# Side-chain changes in a nanobody against a thioesterase domain-containing protein

The starting design was a 115-residue nanobody that could not be placed with confidence on its target, a thioesterase domain-containing protein. All structures and effects here came from comparing computed models, not from measurements.

Target sequence: MGIWFKDYNLEAVNSMGKESMTGLLDILVTELGEDSLVGTMPVDHRTKQPFGLLHGGASCVLAESLGSIASNLVVDGSKYAAVGQCINANHIKSARSGLVTGYCKAIHLGKSSHVWEINIYNEDKALVCVSRLTMAIFEKR

Starting nanobody: QLQLVESGGGLVQAGGSMRLSCAASRNIEDIVMGWHRQAPGKQRELVAKIKFGMTPYADSVKGRFTISRDNTKNTVYLQMNSLKVEDTAVYYCAAYSVSESRRYWGQGTQVTVSS

In silico complex, binder last:
Amino acid sequence: MGIWFKDYNLEAVNSMGKESMTGLLDILVTELGEDSLVGTMPVDHRTKQPFGLLHGGASCVLAESLGSIASNLVVDGSKYAAVGQCINANHIKSARSGLVTGYCKAIHLGKSSHVWEINIYNEDKALVCVSRLTMAIFEKR
Amino acid sequence: QLQLVESGGGLVQAGGSMRLSCAASRNIEDIVMGWHRQAPGKQRELVAKIKFGMTPYADSVKGRFTISRDNTKNTVYLQMNSLKVEDTAVYYCAAYSVSESRRYWGQGTQVTVSS
């Protein structure tokens, strides 16, 4: 169970975002670790920039999505909400087709903020994007 | 690097109460602390966790057990009320350090609930 609020299964996790940008881009969580999760995003017409490579902004969407999902799995959702506050990303290698895989790992889990590291790789296992996401945590009324 | 020492176990009559303590060898403020138990012939199972006001419990102990901590003493407690024979197990203190990506276990304390 690790850092998560309860025992989650991947089917339940992936069903939450079907009617959103996550579903539109076919972002899927494929693995849930003790303090981490792994997810994928297609490199296709939805995520490419005009010259046929993965858009850097799409990598940010993957990173934001994985960290946002992760923070919402950590907190008691009946009492707390987690929202994105800041993302920093550096785009390194390109991706042209297939899937990119993001590895989201907890760096800091505080009372009012979470920090996640999300590293994204192409199918050749080259680093496409390195990122850090800060999530703000606040109590629901 | 992190040592966990449980205390407070023993024999108790069904319907009774018992409090377990877990002393940590360093500050636990940023560590996910919890209690697990292992009954004879069963797999180890989570009983309760505590991190910053979030305290999930196993369904079998909700309403009867309360986890708490005292950061000034680096100690986590498990208050067990309305004990049942089914609560008989070895109780283990557990810590998960996010910064180290590492889990630590205590050596366990036996709790025996007699009818």

Numbering runs sequentially along each chain, not by an antibody scheme. Each candidate made one change to the incumbent, the best nanobody so far, and was compared with it.

## Y96G

Binder Tyr96, in CDR3, had no contacts that could be trusted. The Y96G variant was predicted to bind less strongly and was dropped. Its placement was uncertain too, so contacts could not explain the loss.

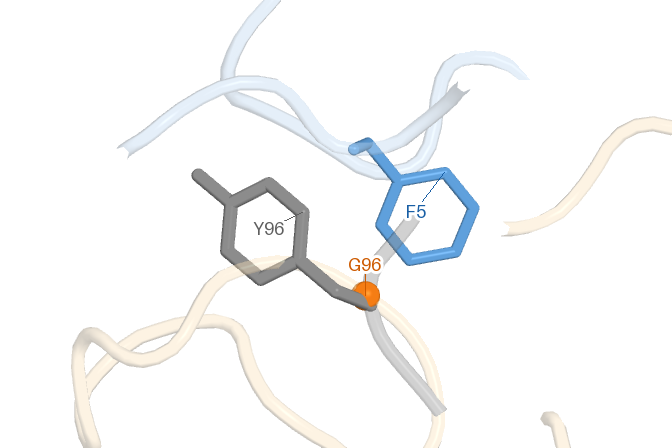
Y96G with target Phe5, showing the old side chain in gray, the new residue in orange and the target in blue. Each close-up shows one of several predicted models, with close polar atoms joined by dashes; some don't hold up in repeat predictions, and the text doesn't count them.

## F52H

Binder Phe52, in CDR2, likewise had no reliable partners. In the models, F52H seemed to leave affinity higher, and it was carried forward. The nanobody now had a definite position, with His52 against target Lys111. A smaller, more polar ring may have suited that loop better.

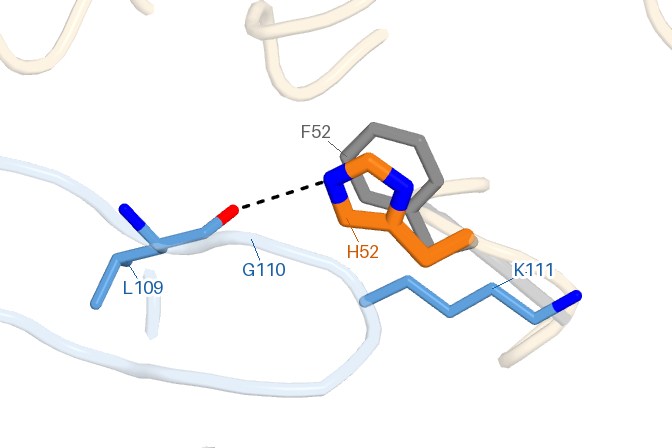
F52H with target Leu109, Gly110 and Lys111.

## P56N

Binder Pro56, in CDR2, rested on target Phe5. The predicted effect of P56N on affinity was strongly beneficial, and the change joined the incumbent. Asn56 kept the packing and added a hydrogen bond to the Phe5 backbone. That bond likely helped, since asparagine offers an amide where proline's ring has no polar group.

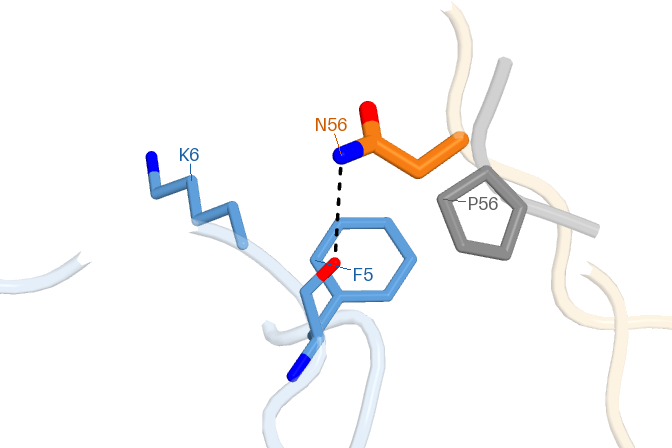
P56N with target Phe5 and Lys6.

## H52F

Binder His52 now lay against target Gly110 and Lys111 and hydrogen-bonded to the Lys111 backbone. With H52F, the complex was expected to form less readily, so histidine stayed. Phe52 touched both residues but could not make the hydrogen bond, a plausible reason for the loss.

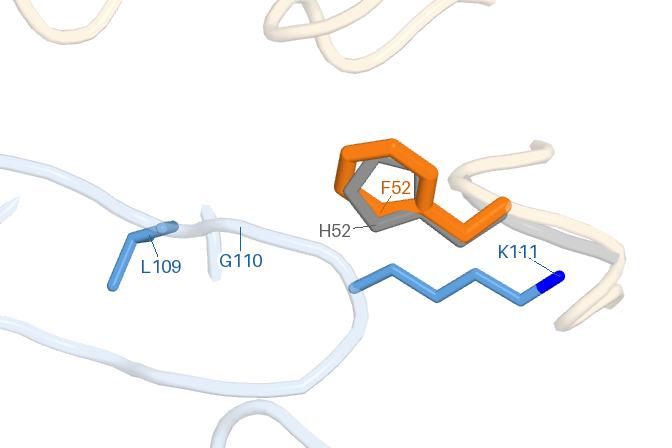
H52F with target Leu109, Gly110 and Lys111.

## H52Y

This candidate put tyrosine in place of the same histidine, beside target Gly110 and Lys111. The H52Y substitution sharply reduced predicted affinity. Tyr52 retained the packing without the bond to Lys111, and a new bond from binder Lys49 to the target's Phe5 backbone did not compensate. The hydroxyl perhaps sat too far out to replace a histidine nitrogen.

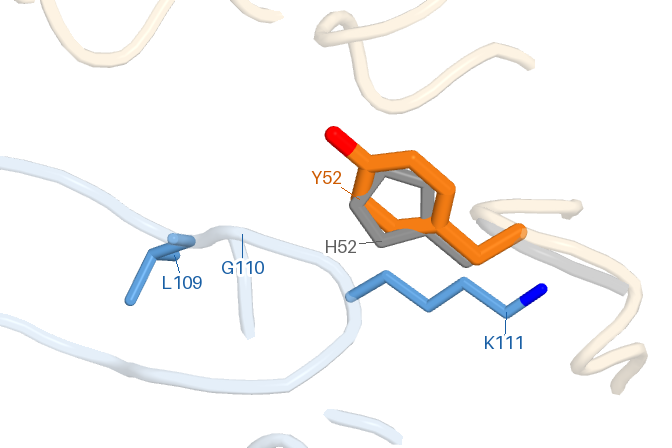
H52Y with target Leu109, Gly110 and Lys111.

## S101W

Binder Ser101, in CDR3, hydrogen-bonded to target Asp35 and Lys105. The S101W variant was predicted to bind far less strongly. It no longer docked convincingly, probably because a bulky indole could not stand in for a small hydroxyl between two charged residues.

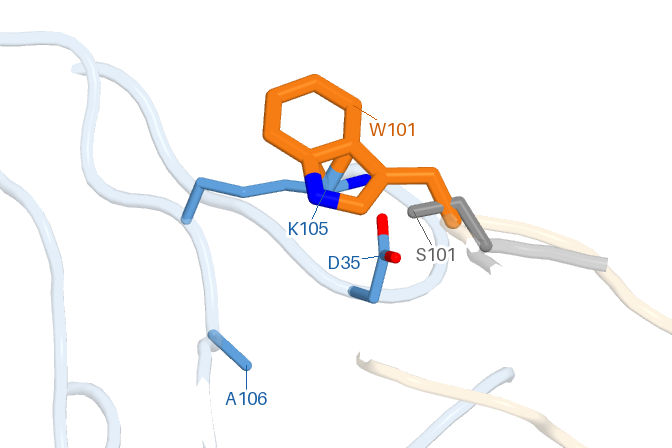
S101W with target Asp35, Lys105 and Ala106.

## V98T

Binder Val98, in CDR3, sat on the target's strand residues Ala106, Ile107 and Leu109. V98T seemed to leave modelled affinity much lower. Thr98 lost Ile107, and binder Lys51 stopped packing against target Leu109. Threonine is about valine's size, so the likely problem was its hydroxyl on a hydrophobic patch.

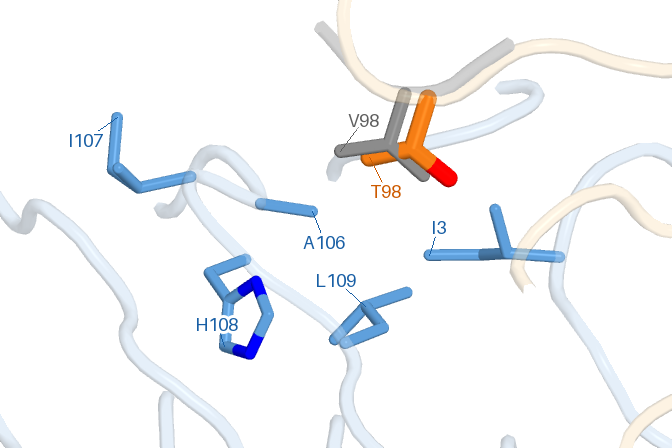
V98T with target Ile3 and Ala106 through Leu109.

## H52L

Leucine replaced binder His52, with its packing and backbone bond at target Lys111. The computed effect of H52L on affinity was strongly detrimental. Leu52 still touched target Gly110 and Lys111, but the bond was gone, as was binder Lys51's contact with target Leu109. Hydrophobic packing alone was apparently not enough in this incumbent.

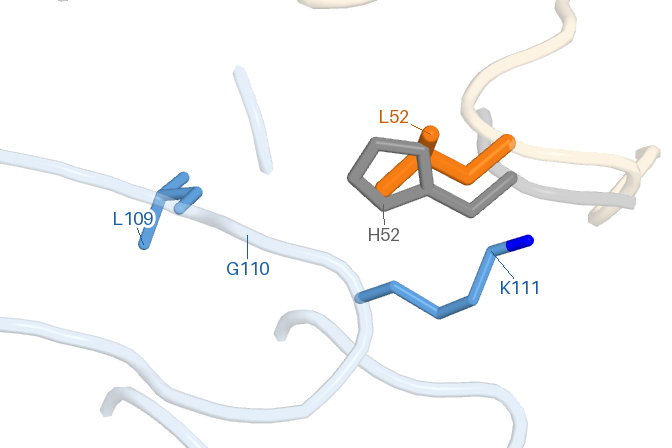
H52L with target Leu109, Gly110 and Lys111.

## V32Q

Binder Val32, in CDR1, only grazed target Gly2 and Ile3. After V32Q, the complex was predicted to form less readily. Gln32 did gain a hydrogen bond to the Gly2 backbone, but that may not have repaid the cost of ordering and desolvating a longer, polar side chain.

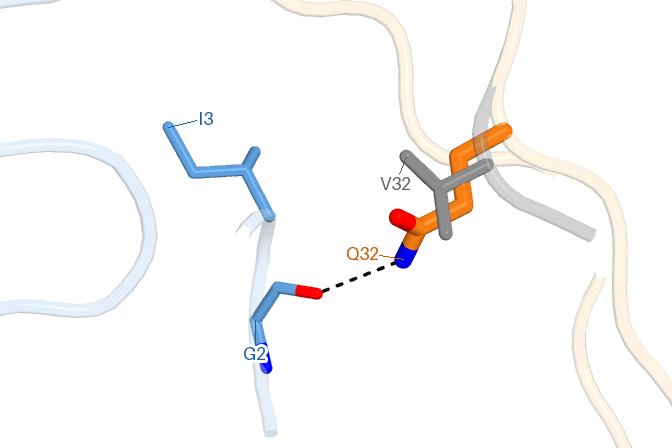
V32Q with target Gly2 and Ile3.

## K49M

Binder Lys49, in CDR2, leaned on target Met1 and hydrogen-bonded to the backbone of Gly2 and Trp4. The K49M substitution greatly reduced computed affinity. No reliable binding position remained. Methionine has similar reach but no ammonium group, which suggested that those bonds had anchored the target's N-terminal loop.

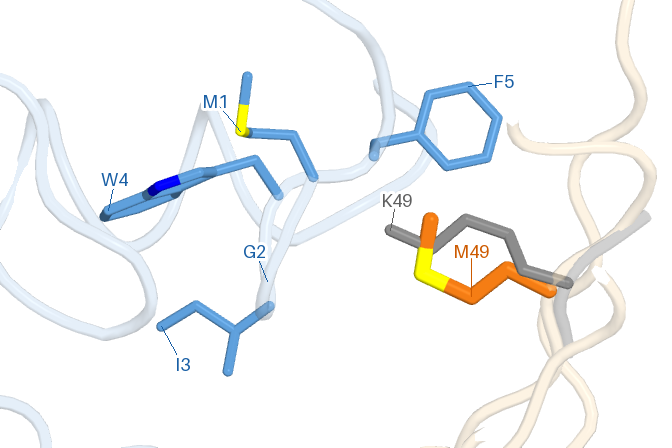
K49M with target Met1 through Phe5.

## Y96F

Binder Tyr96 now contacted target Gly2, Ile3, Glu34 and Asp35, with a hydrogen bond to Asp35. The Y96F variant was predicted to bind about as strongly, and the incumbent kept tyrosine. Phe96 lost that bond and the Gly2 contact, while binder His52 gained a bond to the target's Leu109 backbone. The ring probably mattered more than the hydroxyl.

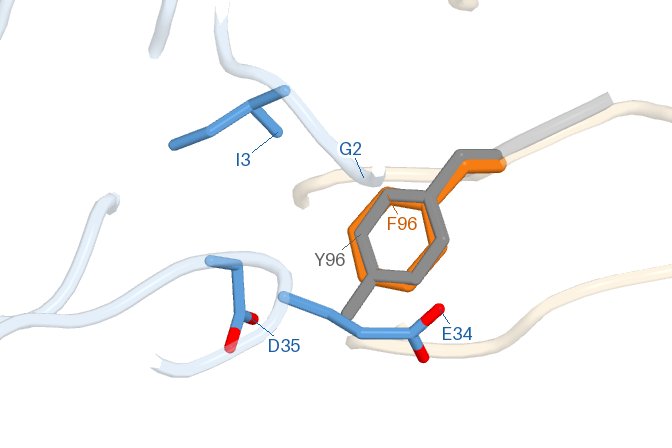
Y96F with target Gly2, Ile3, Glu34 and Asp35.

## Y96P

Proline then replaced binder Tyr96, which bridged the target's N-terminal loop and its Glu34 and Asp35. Y96P appeared to leave predicted affinity far lower. The variant could not be placed reliably. Loss of the aromatic ring was a likely cause, as with glycine, and proline may also have distorted CDR3.

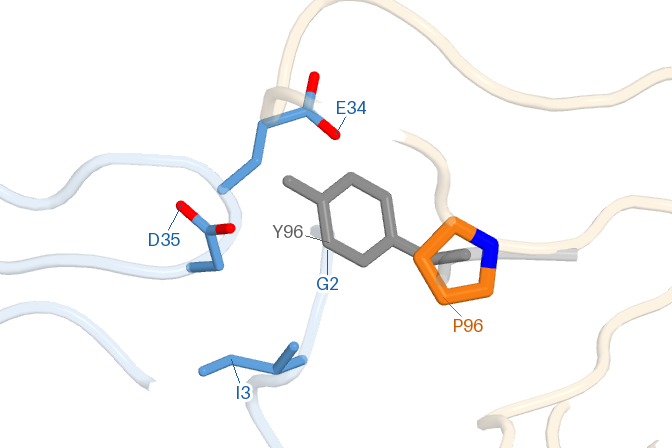
Y96P laid onto the earlier design's pose, with target Gly2, Ile3, Glu34 and Asp35.

## G53D

Binder Gly53, in CDR2, had no consistent contact with the target. The expected effect of G53D on affinity was beneficial, and this candidate became the incumbent. Asp53 packed against and hydrogen-bonded to target Tyr80, and made a backbone hydrogen bond with target Lys79. The gain plausibly came from giving an idle position polar partners.

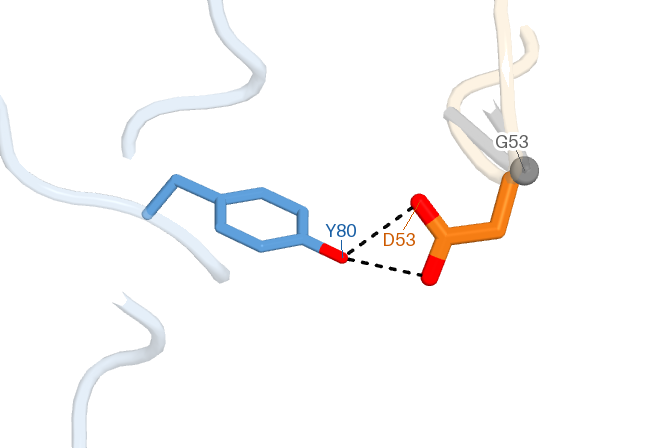
G53D with target Tyr80.

## D30S

Binder Asp30, in CDR1, lightly brushed the target from His108 through Lys111. With D30S, the complex was expected to form less readily. Ser30 held no lasting contact, and binder Asp53 lost its bond with target Lys79. The negative charge may have helped at a distance, given the nearby target Lys111.

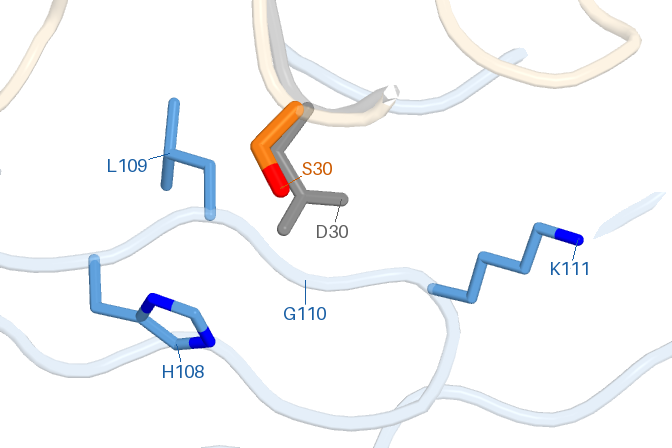
D30S with target His108 through Lys111.

## V98W

Binder Val98 still covered target Ala106, Ile107 and Leu109. The V98W substitution reduced predicted affinity. Trp98 kept those partners and also reached target Ile3 and His108, so the contacts alone did not explain the result. The large ring may have fitted only with strain.

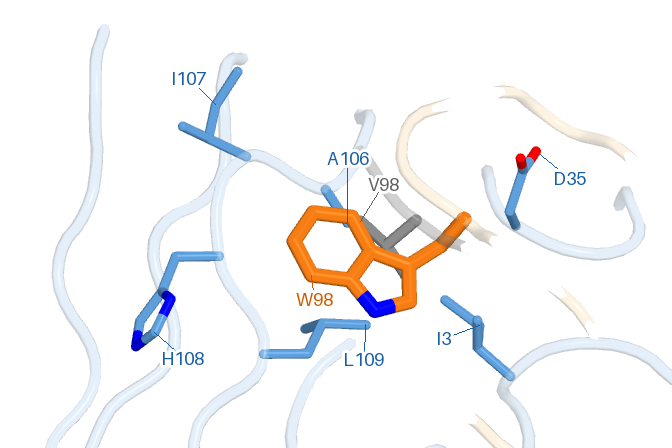
V98W with target Ile3, Asp35 and Ala106 through Leu109.

## H52F alongside Asp53

In the incumbent carrying Asp53, binder His52 touched target Gly110 and Lys111. This H52F variant was predicted to bind about as strongly, and histidine was retained. Phe52 kept both contacts, though packing was lost between binder Lys51 and target Leu109, and between binder Val98 and target Ile107. His52 no longer bonded to the Lys111 backbone in this incumbent, which may be why a previously costly swap was now neutral.

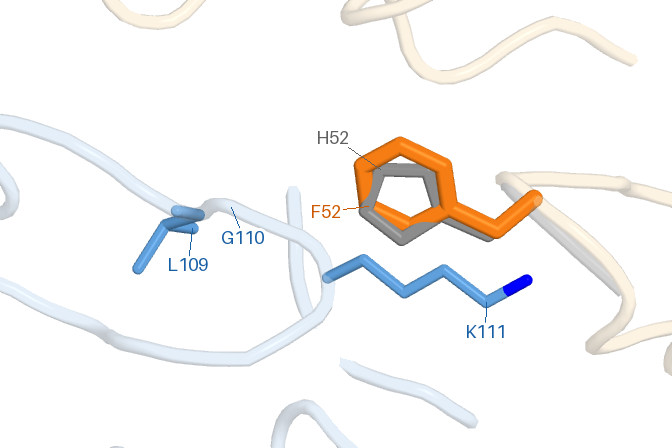
H52F with target Leu109, Gly110 and Lys111.

## F52H/G53D/P56N

The best design carried F52H/G53D/P56N. It had a confidently modelled interface and was predicted to bind far better than the start.

Final nanobody: QLQLVESGGGLVQAGGSMRLSCAASRNIEDIVMGWHRQAPGKQRELVAKIKHDMTNYADSVKGRFTISRDNTKNTVYLQMNSLKVEDTAVYYCAAYSVSESRRYWGQGTQVTVSS

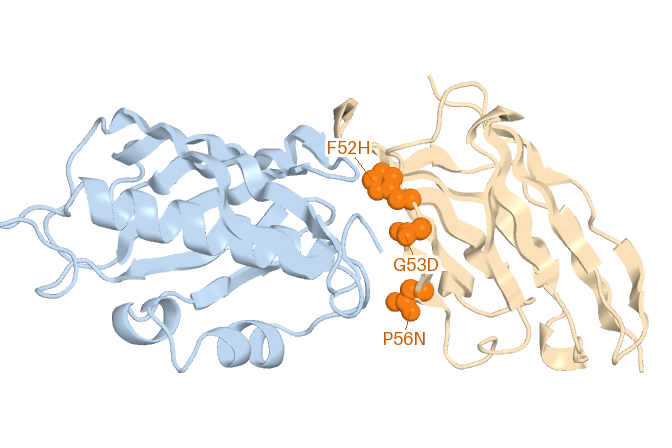
The whole final complex, with the target pale blue, the binder pale orange and the F52H/G53D/P56N side chains as orange spheres.

## What this target wants from a binder

The predictions favored an interface carried by CDR2 and CDR3. In CDR2, they preferred side chains able to hydrogen-bond to the target's N-terminal backbone, namely Lys49 and Asn56. Aspartate at binder position 53 engaged target Lys79 and Tyr80. Histidine was the safest choice at 52, although phenylalanine matched it once Asp53 was present.

In CDR3, the models favored an aromatic ring at 96, a compact hydrophobic residue at 98 and a small hydrogen-bonding one at 101. Binder Lys51 contacted target Leu109, binder Met54 lay among target Phe5, Val75, Asp76 and Tyr80, and binder Arg103 formed a salt bridge with target Glu34, but none of these positions was varied.

The predictions argued against tryptophan at binder positions 98 or 101, polar replacements for Val32 or Val98, glycine or proline at 96, tyrosine or leucine at 52, and removing the charge of Asp30 or Lys49. Extra contacts were no guarantee of better predicted binding, since both Gln32 and Trp98 made new ones and still fell behind.